# Reading substitutions in a minibinder for an Imm30 immunity protein

A methionine offers its flexible, nonpolar side chain from a helix of the target, an Imm30 family immunity protein from Cronobacter dublinensis. Around it lies a mostly helical site that mixes hydrophobic and charged residues.

Target sequence: MQLEVELKNNSSLNNDSNAAAFNEAVKQMVLSKDPKYAAIMLSYLNDDCEYDDVMKNIIGMAETFAVNCYIDAVVDLIDDLKDKAPDWLEIIHYRITNSKVHTEAYRQKMKALNYPANVVDYLNDFLSSNQEKNDVVRYIVKKNNS

Starting minibinder, 78 residues: MSKVEIEKSLLDKKAKKFFRKAVKMSKDGEFDNSAEFKRYLVENFAEKNPVSTDAFNALMYLADYAWDNPDVTEEDFN

Predicted starting complex, target first:
């Protein structure tokens, strides 16, 4: 509760003081190990933010949570993030597709959700700019477990 | 000064020593991905020691750097 308030109060990210306080709150969220914080910190990603280091920190810290927690947060936020942080969301998916463990978790999440159209549509958009990821993305969306 | 050298400069001797050990563990195959490597640093160093936010972020950045660059070893973090 207090950490969420501190994060929100410093989320304008318009000076060094609130950028530092934001990053301190993110650090404390990681140290708390409360899985809800993965989605909370990712929800502050924004392509218009001038503090790129803070945005990179959000991604790096969210990745330290349990694999399924991180993947659940990313999938849950796809519609929100593709509107406000498409470039950061692309970086997130590039990093996911570089990891066997995260790729497998994403595949299992897609299977469990029965391949939601919004996520499939996003992954196809991701491929249009990242053609080298074709095999991995096809693996994530493949319905071949009959 | 490169981004890597800036981040290394934010680590004190204790953090550098621990980080070099963790890089060696990574090269020995003890982590399956960079997130596991970073989680190890959090659980075994950052939770147990007073770590500034700058040093904490430096550890996370350097972990990704070492993970992404196969030729980088613990000797690069003296």
């Amino acid at each position: 509760m207090q950490l969420e308030v501190e994060l929100k109060n410093n989320s304008s990210l318009n000076n060094d003081s609130n950028a530092a306080a934001f990053n301190e709150a993110v650090k404390q969220m990681v140290l708390s190990k409360d899985p809800k914080y993965a989605a909370i910190m990712l929800s502050y990603l924004n392509d218009d933010c001038e503090y790129d280091d803070v945005m990179k920190n959000i991604i790096g810290m969210a990745e330290t949570f349990a694999v399924n927690c991180y993947i659940d947060a990313v999938v849950d936020l796809i519609d929100d993030l593709k509107d406000k942080a498409p470039d950061w969301l692309e970086i997130i998916h590039y990093r996911i597709t570089n990891s066997k463990v995260h790729t497998e978790a994403y595949r299992q999440k897609m299977k469990a959700l029965n391949y939601p159209a919004n996520v499939v549509d996003y992954l196809n958009d991701f491929l249009s700019s990242n053609q080298e990821k074709n095999d991995v993305v096809r693996y994530i969306v493949k319905k071949n477990n009959s | 000064m490169s981004k890597v050298e800036i981040e290394k400069s934010l680590l004190d001797k204790k953090a550098k020593k621990f980080f070099r050990k963790a890089v060696k563990m990574s090269k020995d195959g003890e982590f399956d991905n960079s997130a596991e490597f970073k989680r190890y640093l959090v659980e075994n160093f950052a939770e147990k020691n007073p770590v500034s936010t700058d040093a904490f972020n430096a550890l996370m950045y350097l972990a990704d750097y070492a993970w992404d660059n196969p030729d980088v070893t613990e000797e690069d973090f003296n």

That methionine, target M61, meets the binder's helix 4, while helix 3 reaches target residues including K33 and E63. All structures and binding effects here are computed rather than measured, and may be mistaken.

## Candidate 1: A46V

Binder A46, in helix 3, only grazes target L31. What does a larger, branched side chain do here?

Result: Predicted binding is essentially unchanged, and the starting design remains the running best. Valine also just brushes L31, apparently adding little packing.

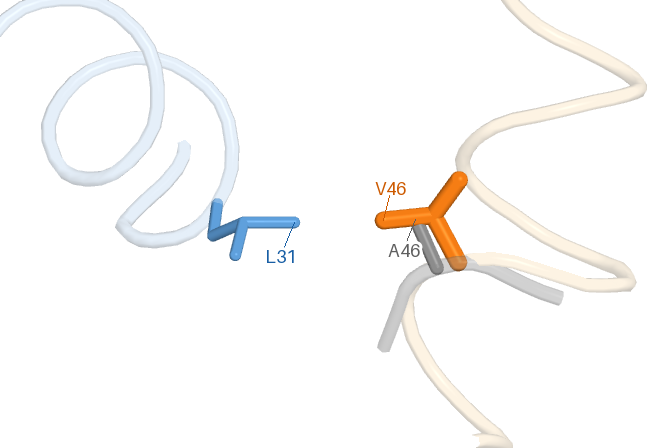
A46V beside target L31, with the old side chain gray, the new one orange and target residues blue. Only one of the repeated predictions is pictured each time, with dashes for its possible hydrogen bonds; the text counts only contacts that most of the models share.

## Candidate 2: K38S and N57K

Binder K38, in helix 3, hydrogen-bonds to the target's G60 backbone and forms a salt bridge with E63, near the like-charged R95. Binder N57, in helix 4, skims target N23, N57 and M61. What follows from relocating the positive charge?

Result: The pair is computed to be unfavorable. No reliable pose emerges; losing the lysine's bonds is a plausible cause, but either substitution could be responsible.

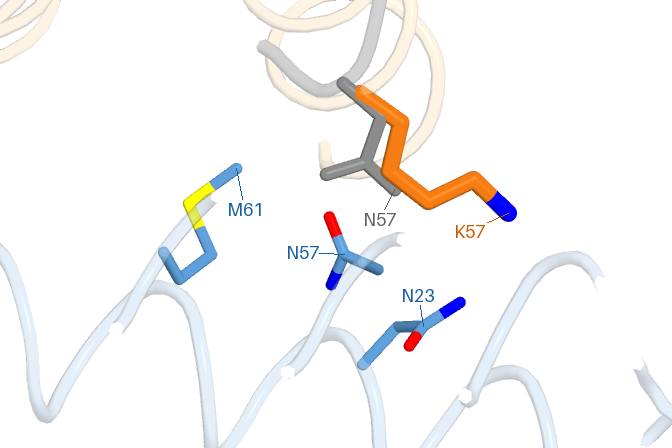
N57K laid onto the earlier pose, with target N23, N57 and M61.

## Candidate 3: K38R and E47K

Binder K38 pairs with target E63, and binder E47, also in helix 3, packs against and pairs with target K33. What if the first keeps its charge and the second reverses it?

Result: Predicted binding is weaker. The binder's placement is uncertain, so contacts cannot explain why.

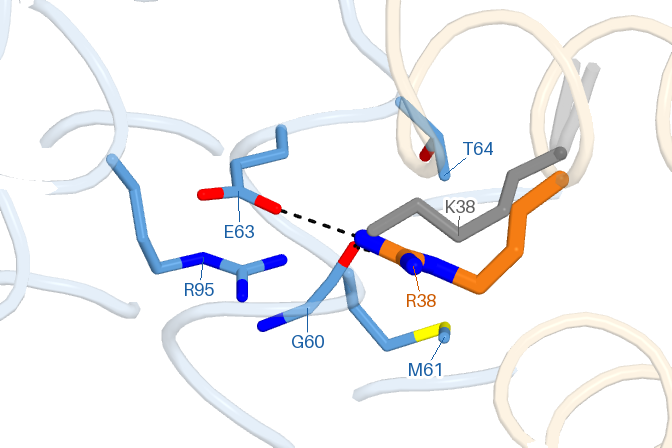
K38R with target G60, M61, E63, T64 and R95.

## Candidate 4: F56V

Binder F56, in helix 4, rests against target K27, V30 and M61. How does a smaller hydrophobic residue compare?

Result: Valine is computed to be unfavorable, with no dependable pose. It is probably too short to span the patch that the ring covers.

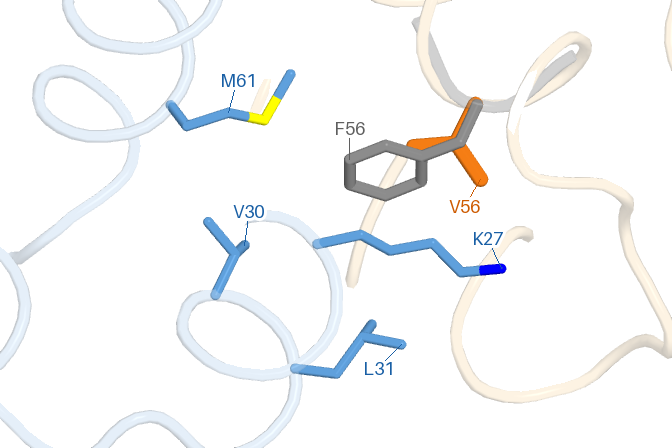
F56V laid onto the earlier pose, with target K27, V30, L31 and M61.

## Candidate 5: N33D and S34G

Binder loop residue N33 lightly touches target S99 and V101, and binder S34, starting helix 3, grazes target R95. What comes of adding a charge and removing a side chain?

Result: Predicted binding is much stronger, and both substitutions enter the running best. D33 hydrogen-bonds to and packs against target S99, while G34 makes no lasting contact. The carboxylate may be a better hydrogen-bond acceptor, and glycine may ease the turn into the helix; their shares cannot be separated.

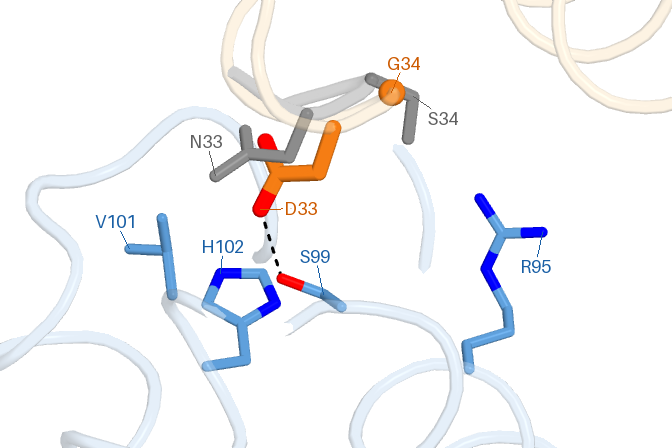
N33D and S34G with target R95, S99, V101 and H102.

## Candidate 6: A35E and V42F

In helix 3, binder A35 sits against target E63, and binder V42 against target V30 and T64. How do larger side chains fare?

Result: Together they are computed to be highly unfavorable, leaving the pose unresolved. Glutamate could repel target E63, and phenylalanine could crowd a space suited to valine.

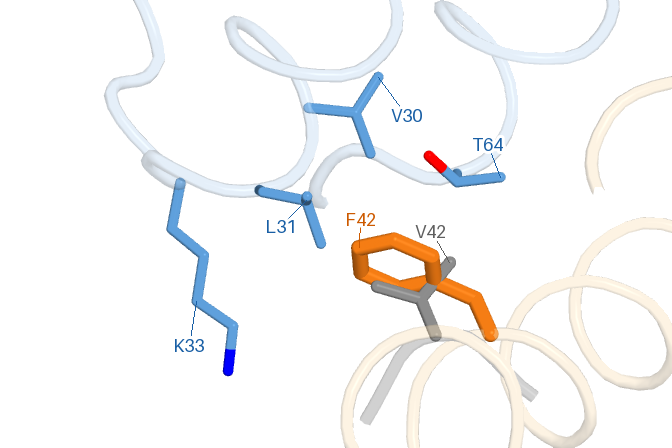
V42F with target V30, L31, K33 and T64.

## Candidate 7: K3H and E47W

Binder K3, in helix 1, scarcely reaches target D53, while binder E47 forms a salt bridge with target K33. What do rings do in place of these charges?

Result: Predicted binding is far weaker, and no trustworthy pose is found. Tryptophan may be too bulky, though histidine's part is unknown.

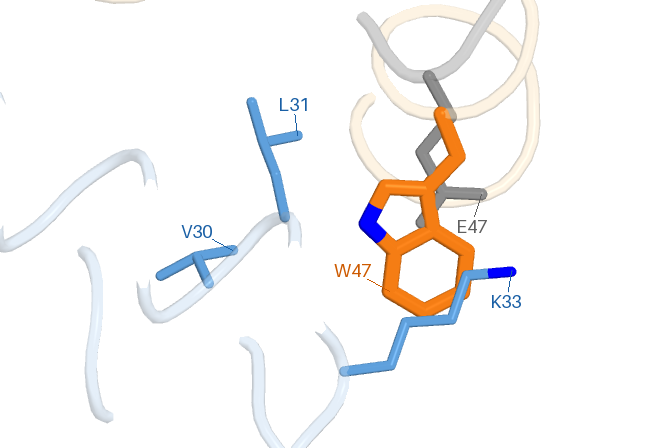
E47W with target V30, L31 and K33.

## Candidate 8: R39G and E47R

Binder R39, in helix 3, hydrogen-bonds to the target backbone at E63 and F65 and lies against T64. Binder E47 pairs with target K33. What if arginine leaves one position and appears at the other?

Result: The combination is computed to be strongly unfavorable. G39 only brushes target T64, while R47 bonds to the target's L31 backbone and packs against L31 and K33. Losing R39's bonds, and putting flexible glycine within a helix, may outweigh those new contacts.

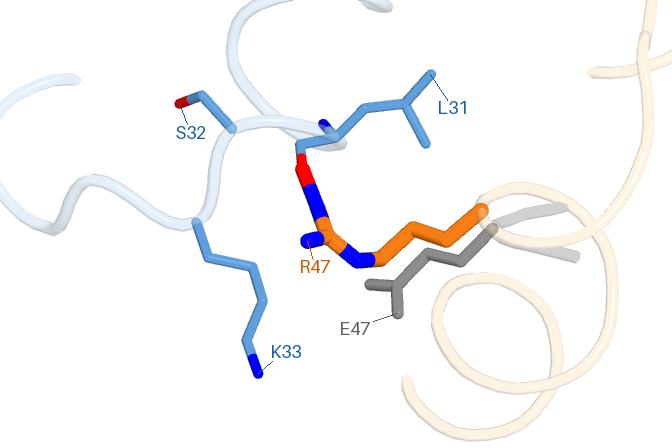
E47R with target L31, S32 and K33.

## Candidate 9: K38E and E47Y

Binder K38 bonds to target G60 and E63 but sits near positive R95; binder E47 pairs with target K33. How does a charge reversal fare alongside a tyrosine?

Result: Much weaker binding is predicted, without a settled pose. Repulsion from target E63 might exceed any attraction to R95, but tyrosine may contribute too.

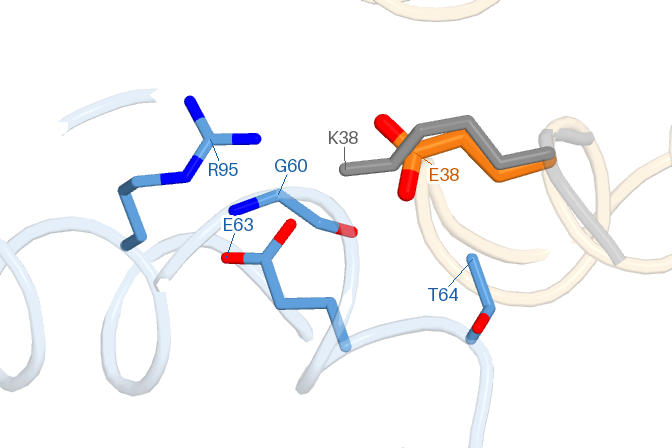
K38E laid onto the earlier pose, with target G60, E63, T64 and R95.

## Candidate 10: V51K and D68N

Binder loop residue V51 hydrogen-bonds through its backbone to target K27. Binder D68, in helix 4, forms a salt bridge with target R95. What does a shift toward positive charge bring?

Result: This candidate is computed to be very unfavorable and cannot be placed reliably. Asparagine cannot keep the salt bridge, and the new lysine might repel target K27.

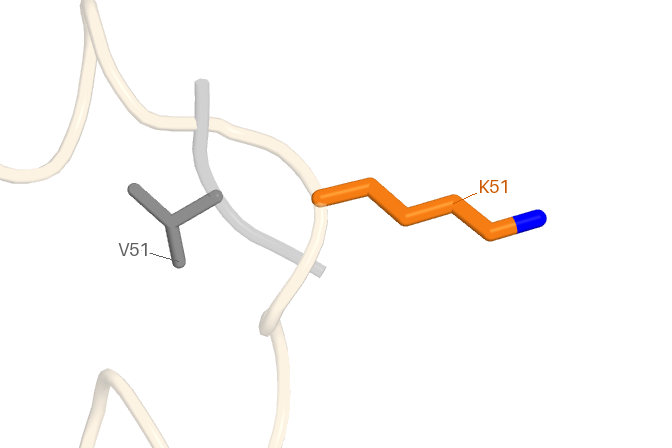
V51K laid onto the earlier pose, with no target residue near enough to draw.

## Candidate 11: G34S and R39K

Binder G34 has no steady partner, whereas binder R39 bonds to the target backbone at E63 and F65. What happens when serine returns and lysine replaces arginine?

Result: Predicted binding weakens. S34 gains a hydrogen bond to target R95, and K39 keeps the packing against target T64 but loses the backbone bonds. Arginine's branched array of hydrogen-bond donors may matter more than its charge, although serine could also carry a cost.

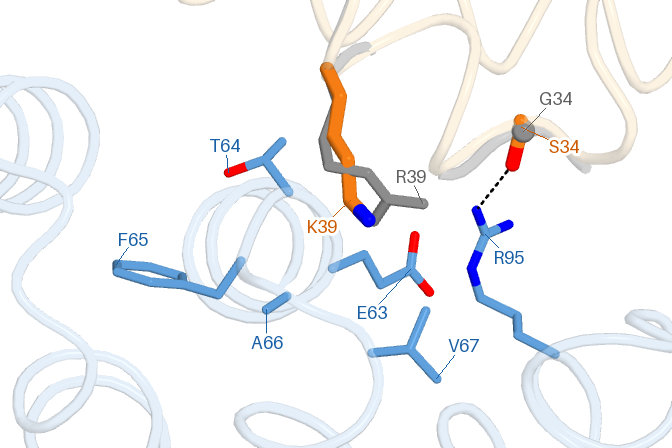
R39K and G34S with target E63, T64, F65, A66, V67 and R95.

## Candidate 12: K38R

Binder K38 reaches both the backbone of target G60 and the side chain of target E63. What does arginine do as the only substitution?

Result: It is computed to be strongly unfavorable. R38 retains the salt bridge and stays near target R95, but loses the G60 bond. Gains elsewhere, including a bond from binder R39 to the target's T64 backbone, do not compensate. Lysine's compact tip probably fits where arginine's broad one does not.

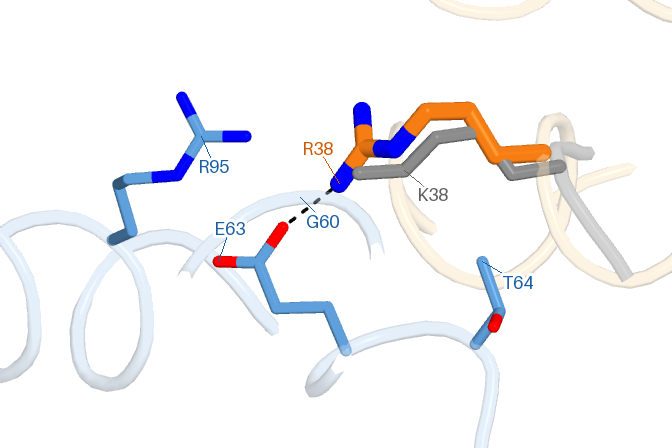
K38R with target G60, E63, T64 and R95.

## Candidate 13: D32E and E47R

Binder loop residue D32 just reaches target V101, and binder E47 has its salt bridge with target K33. What comes of lengthening one acid and making the other basic?

Result: Predicted binding is stronger, and both substitutions join the running best. E32 packs against target V101, and R47 bonds to the target's L31 backbone while lying against L31 and K33. Binder E43 also gains packing against K33. Longer reach may help at either position, and the outcome points to R39G as the likely liability in candidate 8.

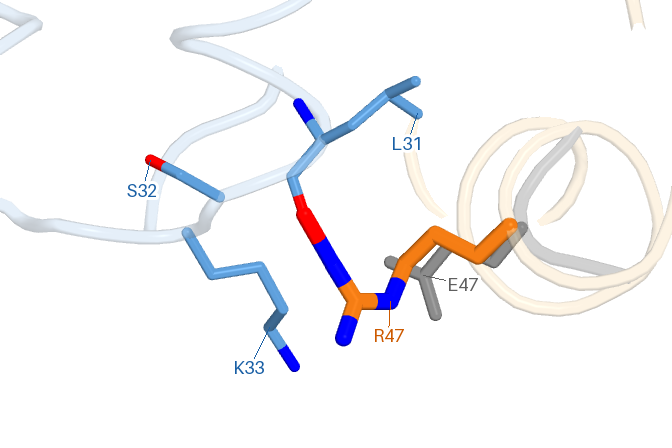
E47R with target L31, S32 and K33.

## Candidate 14: E43T and V51Y

Binder E43, in helix 3, packs against target K33 and forms a salt bridge with it. The backbone of binder V51 bonds to target K27. How do threonine and tyrosine compare?

Result: The pair is computed to be highly unfavorable. Y51 keeps the backbone bond, but T43 has no stable contact, binder R47 sits near K33's like charge, and binder F56 loses its packing against target V30. The missing salt bridge is a likely contributor.

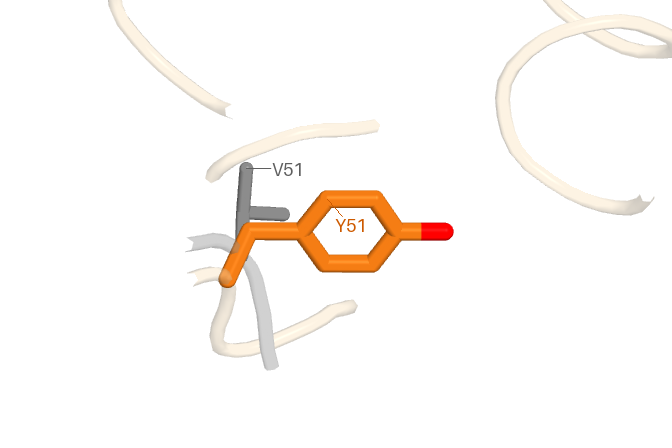
V51Y, with no target residue close enough to show.

## Candidate 15: E43R

Binder E43 supplies the running best's salt bridge to target K33. What does arginine do at this position?

Result: Predicted binding becomes far weaker. R43 finds no steady partner, and binder R47 trades its contacts with target L31 for a backbone bond to V30, close to K33's charge. As in candidate 14, an acid at 43 seems necessary to balance these neighboring positive charges.

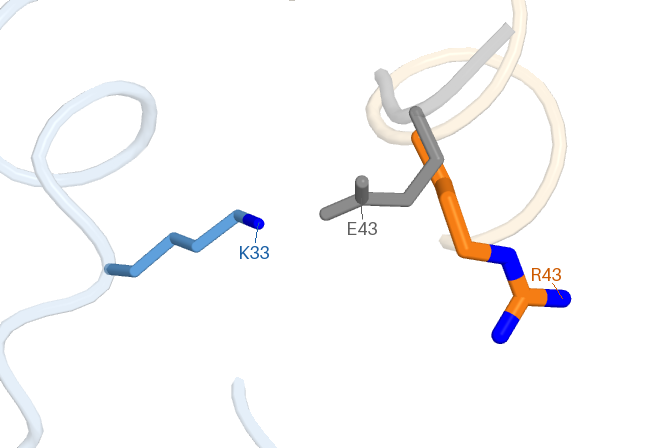
E43R with target K33.

## Candidate 16: N57F

Binder N57 makes only glancing contact with target N23, N57 and M61. What if an aromatic ring replaces its amide?

Result: The substitution is computed to be favorable and enters the running best. F57 packs against target N23, V26, K27, N57 and M61, with small contact shifts at binder R39 and T53. The ring probably buries surface that the smaller, polar asparagine leaves open.

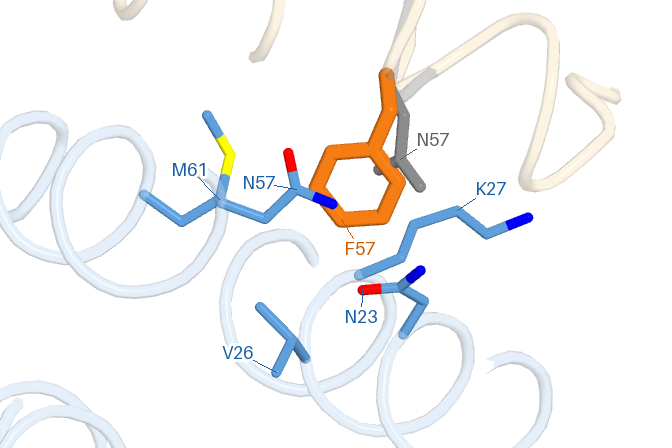
N57F with target N23, V26, K27, N57 and M61.

## Candidate 17: R47E and F57N

Binder R47 engages target L31 and K33, while binder F57 covers the patch around target V26 and M61. What happens when both revert?

Result: Weaker binding is predicted. E47 regains its salt bridge to target K33 but lacks the L31 contacts, and binder N57 again only skims the surface. Lost ring packing probably explains at least part of this, given candidate 16.

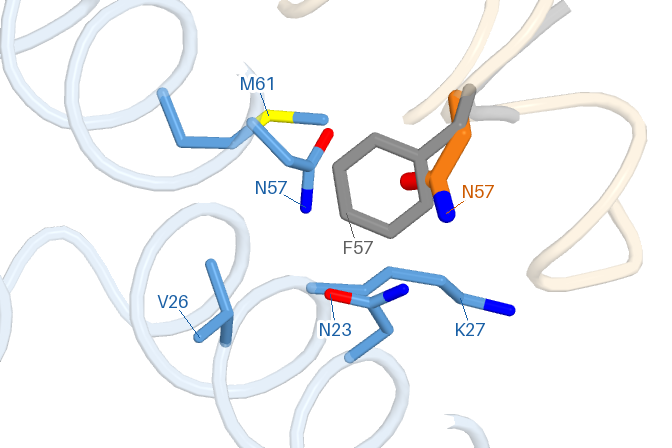
F57N with target N23, V26, K27, N57 and M61.

## Candidate 18: R47K and F56W

Binder R47 bonds to the target's L31 backbone and packs against L31 and K33; binder F56 covers target K27, V30 and M61. How do their chemical relatives perform?

Result: They are computed to be unfavorable together. K47 keeps only the L31 packing, while W56 retains phenylalanine's partners and adds L31. The lost hydrogen bond or an awkward fit of the larger ring could be responsible.

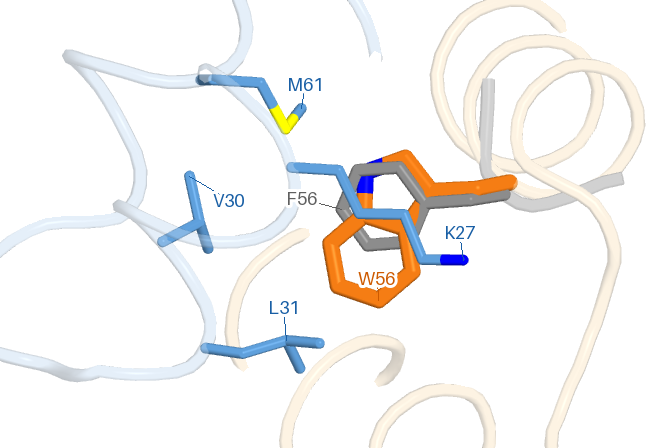
F56W with target K27, V30, L31 and M61.

## The overall best design

Candidate 16 is the overall best, carrying D32E, N33D, S34G, E47R and N57F. Its predicted binding is much stronger than the starting design's, and its interface is modelled with confidence.

Final sequence: MSKVEIEKSLLDKKAKKFFRKAVKMSKDGEFEDGAEFKRYLVENFARKNPVSTDAFFALMYLADYAWDNPDVTEEDFN

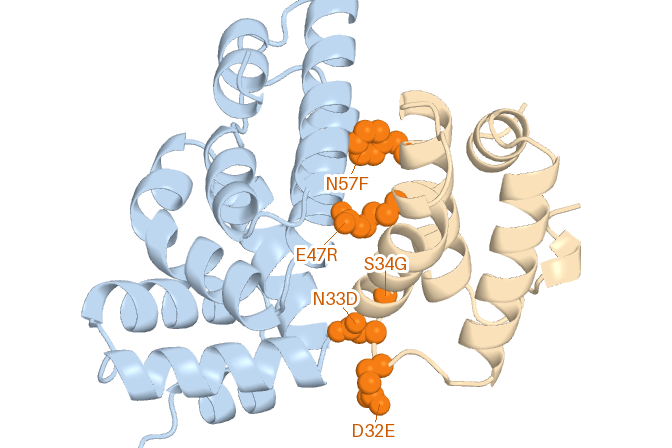
The whole final complex, with the target pale blue, the binder pale orange and side chains that differ from the start as orange spheres.

## What this target wants from a binder

The predictions favor phenylalanines at binder positions 56 and 57, covering the patch around target V26, K27, V30 and M61. Along helix 3, they favor lysine at 38 for target G60 and E63, and glutamate at 43 for target K33. Single substitutions support each of these choices.

Paired substitutions suggest, less directly, arginines at binder positions 39 and 47 to bond with the target backbone, and binder E32, D33 and G34 beside target S99 and V101. They are also consistent with keeping small side chains at 35 and 42 and an acid at 68.

The predictions argue against shrinking binder F56, removing the acid at 43, or treating lysine and arginine as interchangeable. Where a side chain must reach this target's backbone, matching the charge alone appears insufficient.